Mutating a nanobody against a Serratia DUF4902 protein

The target is a DUF4902 domain-containing protein from Serratia.

Target sequence: MNMTWLISFDIKTAGVETEKHLIVQADCLAMAEHGVKQMGATWWPELQQDEGEHWWCFDQGEVWFSAITLLEDVEFSILRGLGFLSLWQVSETPDGVIVRDEFGHCWQDYRR

Starting nanobody, numbered sequentially along the chain: EVQLVESGGGLVQAGGSLRLSCVASGIISYISEMAWYRQPPGNERDWVATIFLTSTKYADSVKGRFTVSRDNAKNTLYLQMNSLEPEDTATYYCWDRFLKIWGQGTLVTVSS

Folding the sequences together gives this model.
Amino acid sequence: MNMTWLISFDIKTAGVETEKHLIVQADCLAMAEHGVKQMGATWWPELQQDEGEHWWCFDQGEVWFSAITLLEDVEFSILRGLGFLSLWQVSETPDGVIVRDEFGHCWQDYRR
Amino acid sequence: EVQLVESGGGLVQAGGSLRLSCVASGIISYISEMAWYRQPPGNERDWVATIFLTSTKYADSVKGRFTVSRDNAKNTLYLQMNSLEPEDTATYYCWDRFLKIWGQGTLVTVSS
């Protein structure tokens, strides 16, 4: 079973706060949350402080996992049709959780 | 429009208990990180507790005495406060990180 969520992050750089939204698919909420935490903790290269499960401090700024919204099929289709939200699949391997986009690249392939 | 309304504050003797509620009005389709803060008279607003999904965190000063919980069906955030001390006297606020909104606050006064 593959479920779809809208993930919301708050991003703060140089005193300016913005929002970043993206779509995550995973087998269950716990898997989605695990993948989202990996994305947050590796948002930029220089993690200075892991403040806990949902907030990360970097040289460049701060990232929060702020909200998660379960999407029904029609909502997913509409949001994807607008074309500005990226889509990520979370899956589990023996070595941990992998977060891959629709082109087959892992989240971390874009980070360094 | 979503508003947060706190209730349950009042005057209580040291050693007593109170349960605070924060009700979100409006249509809510997301699950967000939510928190309790408090502002003692003449002081800055301090973090008390945070809840997101199954994760909870507490300030050291309240661990073991306060419990944060959430009823998603009622869109209600709770703070159970036990073994209250005079230094717990403050206006208590709830905070929704996704919408970045505060409630109006509810006053808790703990007398000796």

All structures and binding effects here are computer predictions, not measurements.

Step 1 is I31R, in the nanobody's CDR1, and it gives a poorer predicted binder. Isoleucine and arginine both make a backbone-to-backbone hydrogen bond with I68, on a strand of the target, so the contacts do not explain the loss. Perhaps a long, charged side chain is a poor neighbor for that hydrophobic residue. The starting design remains the incumbent, the best so far.

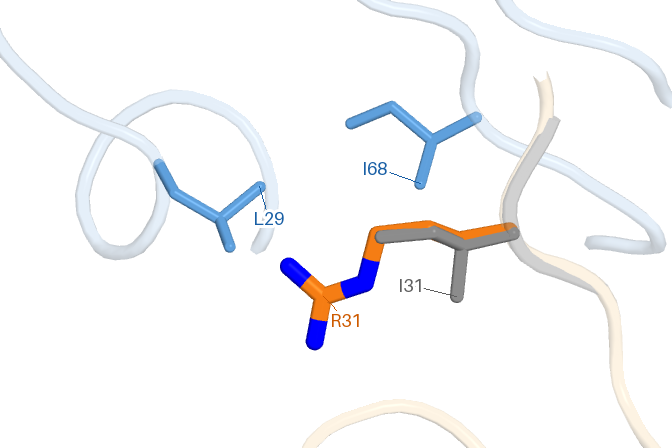
I31R near target L29 and I68, with the old side chain in gray, the new one in orange and target residues in blue. The close-ups each come from a single predicted structure, whose polar contacts are dashed; only those that persist from model to model count as bonds in the text.

Step 2, S29R + T54S, comes out ahead in the prediction. In CDR1, serine 29 only grazes target T69, whereas arginine lies against it, hydrogen bonds to the backbone of target L70 and forms a salt bridge with target E75. The nanobody's Y30 also settles against target A67. In CDR2, threonine 54 has no stable contact, and serine just brushes target E33. Arginine's reach and charge are the likelier source of the gain, though this step cannot separate the two mutations. Both are carried forward.

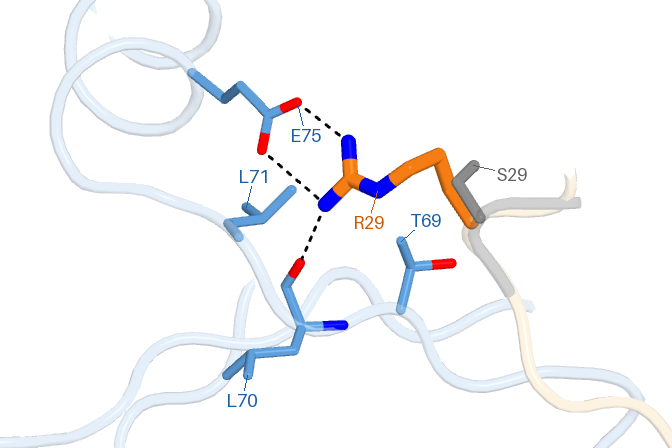
S29R with target T69, L70, L71 and E75.

Step 3, E33N + K57S + R97W, is predicted to improve binding. The nanobody's residue 33 keeps its backbone hydrogen bond with target S66, and as asparagine it also rests against S66 and bonds to the backbone of target F65. A neutral amide can donate hydrogen bonds that glutamate cannot, and it removes a negative charge facing an acidic target. Lysine 57 hardly reaches target E51, while serine sits against target E53 and hydrogen bonds to it.

In CDR3, arginine 97 lies against target W64 and S66, and tryptophan keeps the W64 contact, pairing two aromatic side chains. Elsewhere, the nanobody's L53 meets target L29, and its S54 gains backbone and side-chain hydrogen bonds to target E33. The credit is shared, and all three mutations join the incumbent.

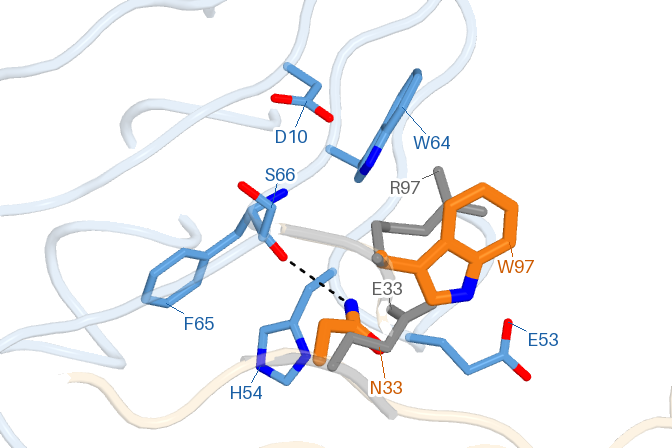
E33N and R97W with target D10, E53, H54, W64, F65 and S66.

Step 4, Y30N + F98V, falls far behind in the prediction. Phenylalanine 98 in CDR3 covers target S8, S66 and A67, but valine reaches only S66, and the neighboring W97 loses its contact with target W64. Asparagine 30 does sit against target A67, which tyrosine only skims in this incumbent. Small target residues leave room for a broad ring, so shrinking F98 plausibly leaves a gap, although both mutations may contribute. Neither is kept.

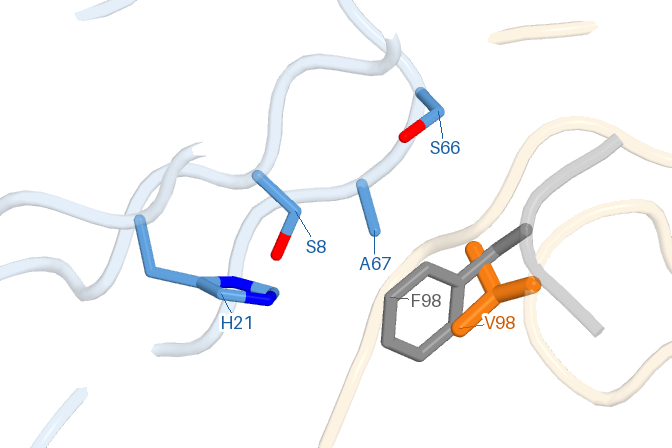
F98V with target S8, H21, S66 and A67.

Step 5, I31S, makes a much poorer predicted binder and is dropped. The backbone hydrogen bond with target I68 survives, but the nanobody's R29 no longer lies against target T69. Together with I31R, this suggests that isoleucine's branched, hydrophobic side chain helps hold CDR1 in shape, even though the hydrogen bond belongs to the main chain.

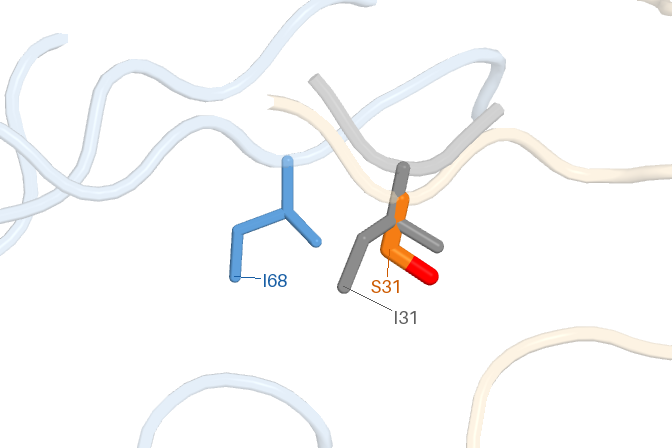
I31S beside target I68.

Step 6, R29F, is predicted to impair binding severely. Arginine's salt bridge with target E75 and hydrogen bond to the target L70 backbone both vanish, and phenylalanine makes only glancing contact with target T69. The ring has neither a charge nor a hydrogen bond donor, so its bulk appears to be no substitute. R29 stays.

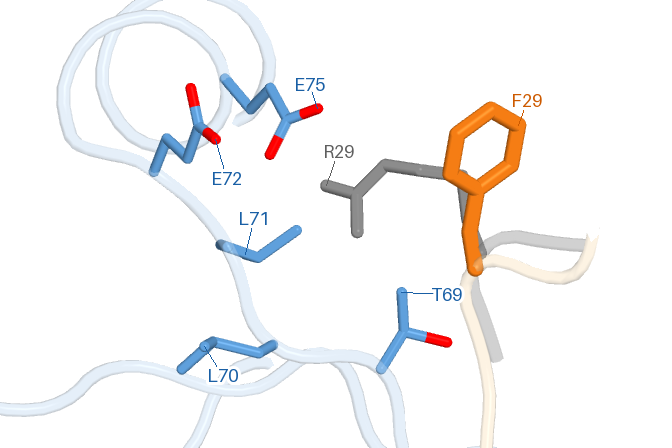
R29F with target T69, L70, L71, E72 and E75.

Step 7, F52L + L53I + F98M, comes out far behind in the prediction. In the incumbent, F52 in CDR2 spreads across target H54 and the strand from F65 to I68. The nanobody's L53 nestles among target L29, E33, F65 and I68, while F98 covers target S8, S66 and A67. The variant cannot be placed reliably on the target, so its contacts are unknown. All three replacements are hydrophobic, which hints that shape matters too, but no single one can be blamed. The set is discarded.

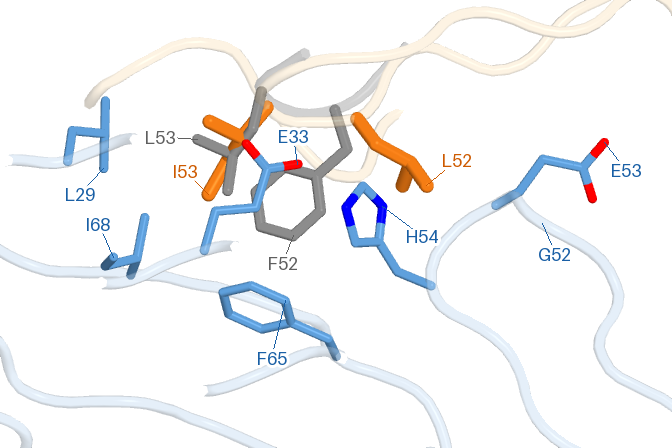
F52L and L53I overlaid on the incumbent's pose, with target L29, E33, H54, F65 and I68 among the residues shown.

Step 8, R29Y + I31S + N33K, is a far poorer predicted binder, again with no dependable pose. It alters three CDR1 residues that hold the target's stretch from F65 to L70, including the arginine that reaches target E75. I31S is already costly alone, so this result says little about tyrosine or lysine individually. The incumbent stands.

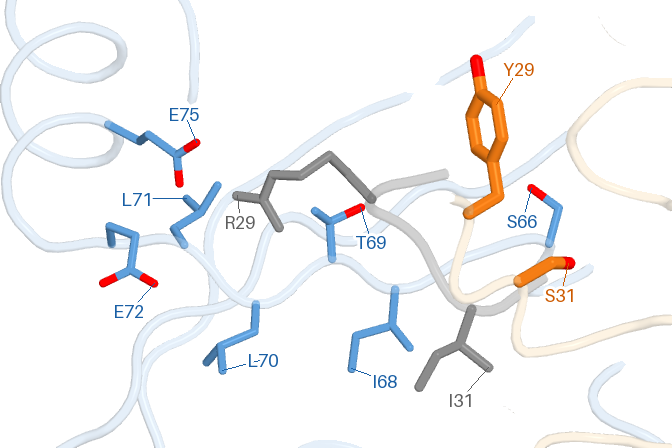
R29Y and I31S overlaid on the incumbent's pose, near target S66, I68, T69, L70 and E75.

Step 9, N33S + S57R + W97I, is predicted to weaken binding greatly. Serine 33 keeps the contacts with target S66 but loses asparagine's hydrogen bond to the target F65 backbone. Isoleucine 97 gives up target W64 and only brushes target D10, and the nanobody's S54 loses its backbone bond to target E33. Arginine 57 looks attractive, forming salt bridges with target E51 and E53 where serine has a hydrogen bond to E53. Whatever those charge pairs are worth, they apparently cannot offset the losses, and none of the mutations is retained.

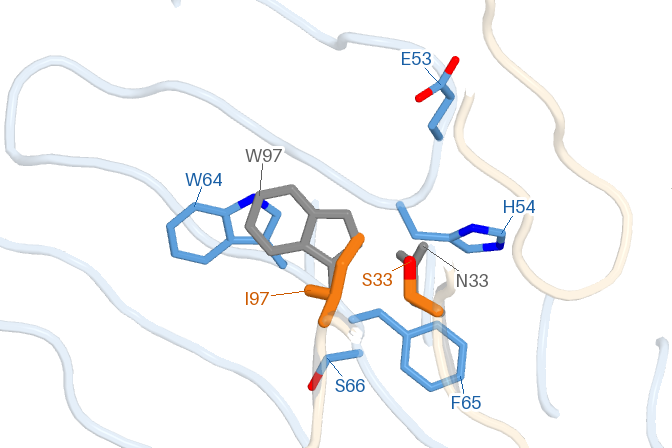
N33S and W97I with target E53, H54, W64, F65 and S66.

Step 10, R29K + I31Y + W97R, lands behind the incumbent in the prediction. Lysine 29 reproduces arginine's contacts with target T69, L70 and E75. Tyrosine 31 keeps the backbone bond with target I68 and also leans against it, and arginine 97 still meets target W64. The one evident loss is the backbone bond from the nanobody's S54 to target E33. These similar contacts leave the cause unclear, and the incumbent is unchanged.

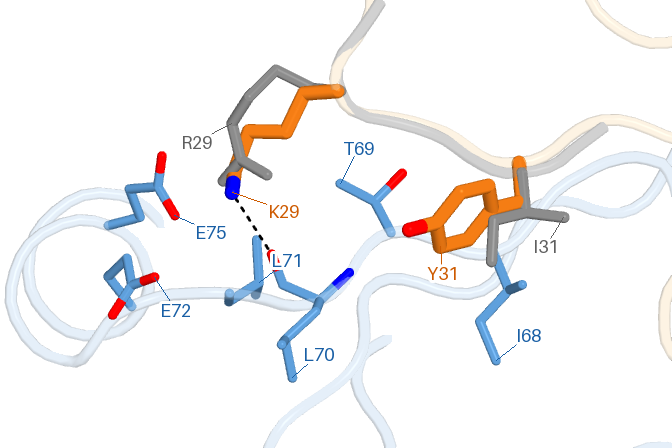
R29K and I31Y with target I68, T69, L70, L71, E72 and E75.

Step 11, L53I + S57R, gives a much poorer predicted binder and is rejected. No trustworthy pose emerges to compare with the incumbent, where L53 fits against target L29, E33, F65 and I68 and S57 bonds to target E53. Isoleucine branches closer to the backbone than leucine and may fit that spot badly. Both variants carrying L53I lack a reliable pose, but each mutation here has only appeared in losing combinations, so the blame is uncertain.

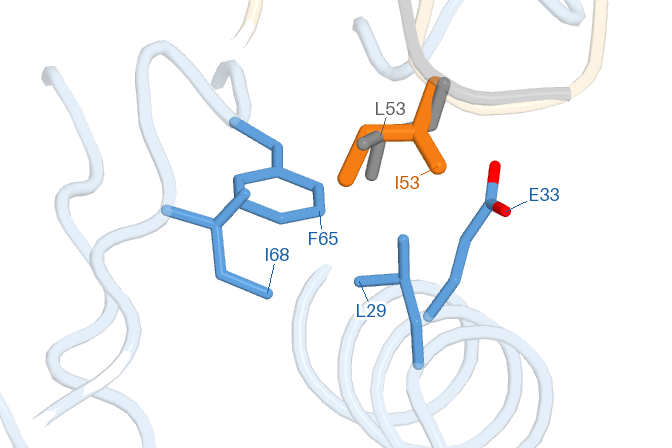
L53I overlaid on the incumbent's pose, with target L29, E33, F65 and I68.

Step 12, F52W + S54N, is predicted to impair binding. Tryptophan 52 retains target H54, F65, S66 and A67 and adds a hydrogen bond to the F65 backbone, but it loses target I68. Asparagine 54 makes no lasting contact, forfeiting serine's bonds to target E33. The nanobody's N33 also loses its bond to target F65 and its packing on target S66, and its L53 parts from target L29. The larger side chains may crowd a snug region. Both are left out.

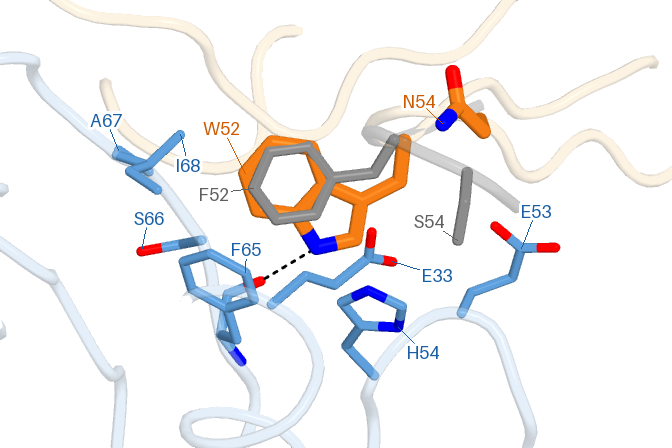
F52W and S54N with target E33, E53, H54 and F65 through I68.

Step 13, S32G, yields a better predicted binder. Serine and glycine alike make only faint contact with target S66 and A67, so the contacts offer no explanation. Residue 32 sits between the nanobody's I31 and N33, which both bond to the target's backbone, and glycine's small size and flexibility may let that segment lie more comfortably. G32 enters the incumbent.

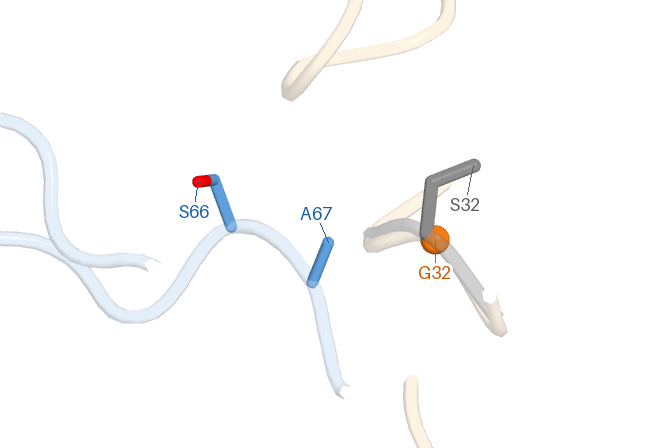
S32G beside target S66 and A67.

Step 14, Y30V + G32A, comes out behind in the prediction. Tyrosine 30 now rests on target A67, whereas valine merely skims target A67, I68 and T69. Alanine 32 touches target S66 and A67 as lightly as glycine does. Lost tyrosine packing, a stiffer backbone at 32, or both could be responsible. Y30 and G32 remain.

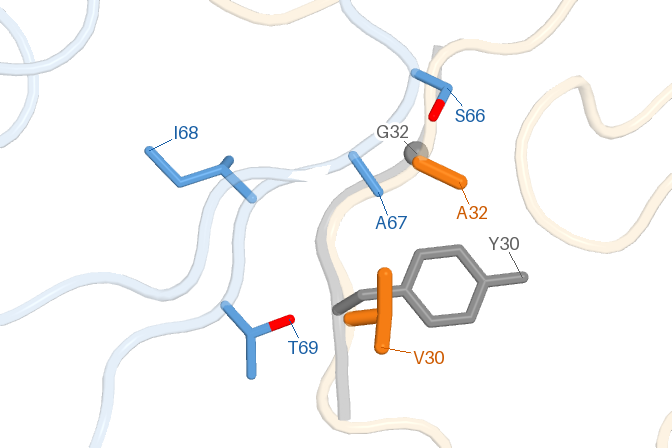
Y30V and G32A with target S66, A67, I68 and T69.

Step 15, R29S, restores the starting residue and is a poorer predicted binder. Serine scarcely meets target T69 and is too short to bond with target L70 or E75. This reversal isolates one half of step 2 and supports a contribution from arginine itself, which stays in place.

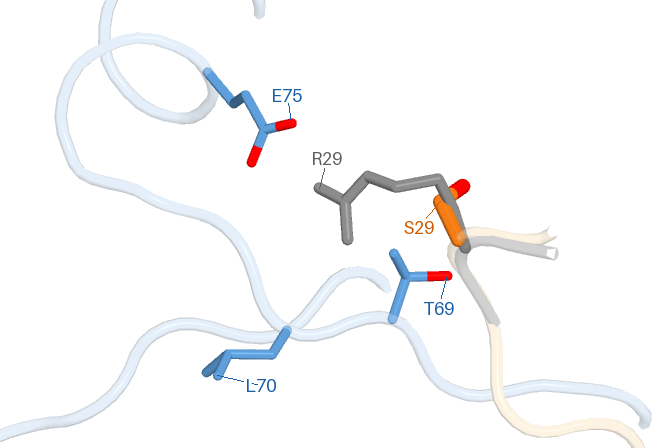
R29S with target T69, L70 and E75.

Step 16, R29Y, is predicted to impair binding and is set aside. Like phenylalanine, tyrosine only grazes target T69, and its hydroxyl recovers neither the bond to target L70 nor the link to target E75. The site seems to call for length and positive charge together.

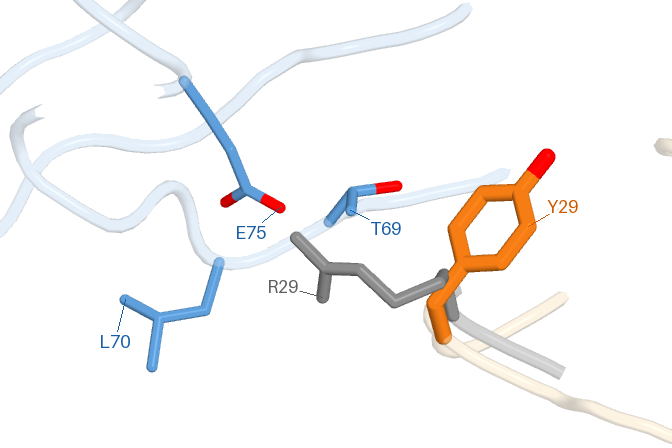
R29Y with target T69, L70 and E75.

The best design is the incumbent from step 13, carrying S29R + S32G + E33N + T54S + K57S + R97W. It is a far better predicted binder than the start, and its modelled interface is confident.

Final sequence: EVQLVESGGGLVQAGGSLRLSCVASGIIRYIGNMAWYRQPPGNERDWVATIFLSSTSYADSVKGRFTVSRDNAKNTLYLQMNSLEPEDTATYYCWDWFLKIWGQGTLVTVSS

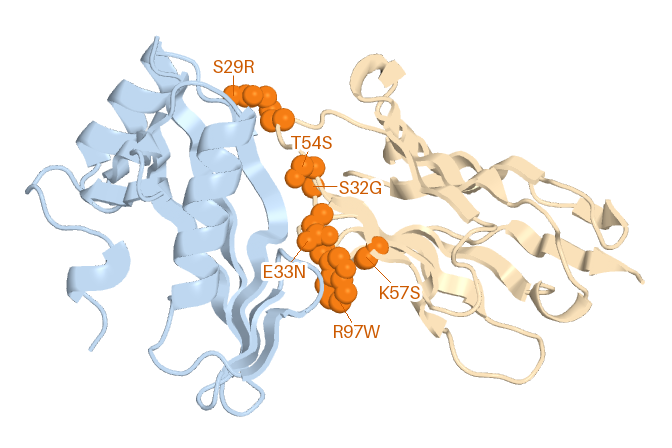
The final complex, with the target in pale blue, the nanobody in pale orange and side chains that differ from the start as orange spheres.

The predictions favor a nanobody whose CDR1 runs along the target's strand from F65 to L70. That means a long, positive side chain at 29 to reach target E75, tyrosine at 30 against target A67, isoleucine at 31 beside target I68, glycine at 32, and asparagine at 33 to bond with the target's backbone at F65 and S66.

In CDR2, they favor F52 and L53 over the patch around target F65 and I68, with a small hydroxyl at 54 for target E33. The nanobody's S55 bonds to target K37, while its S57 has no firm contact in the final model. In CDR3, they favor large aromatics, with W97 against target W55 and W64 and F98 over target S8, S66 and A67. The nanobody's K100, never mutated, forms salt bridges with target D10 and E19.

The predictions argue against serine or aromatic rings at nanobody position 29 and against serine or arginine at 31. With less certainty, because those mutations come in groups, they also discourage reshaping 52 through 54, shrinking 97 or 98, and trading a close fit for extra salt bridges.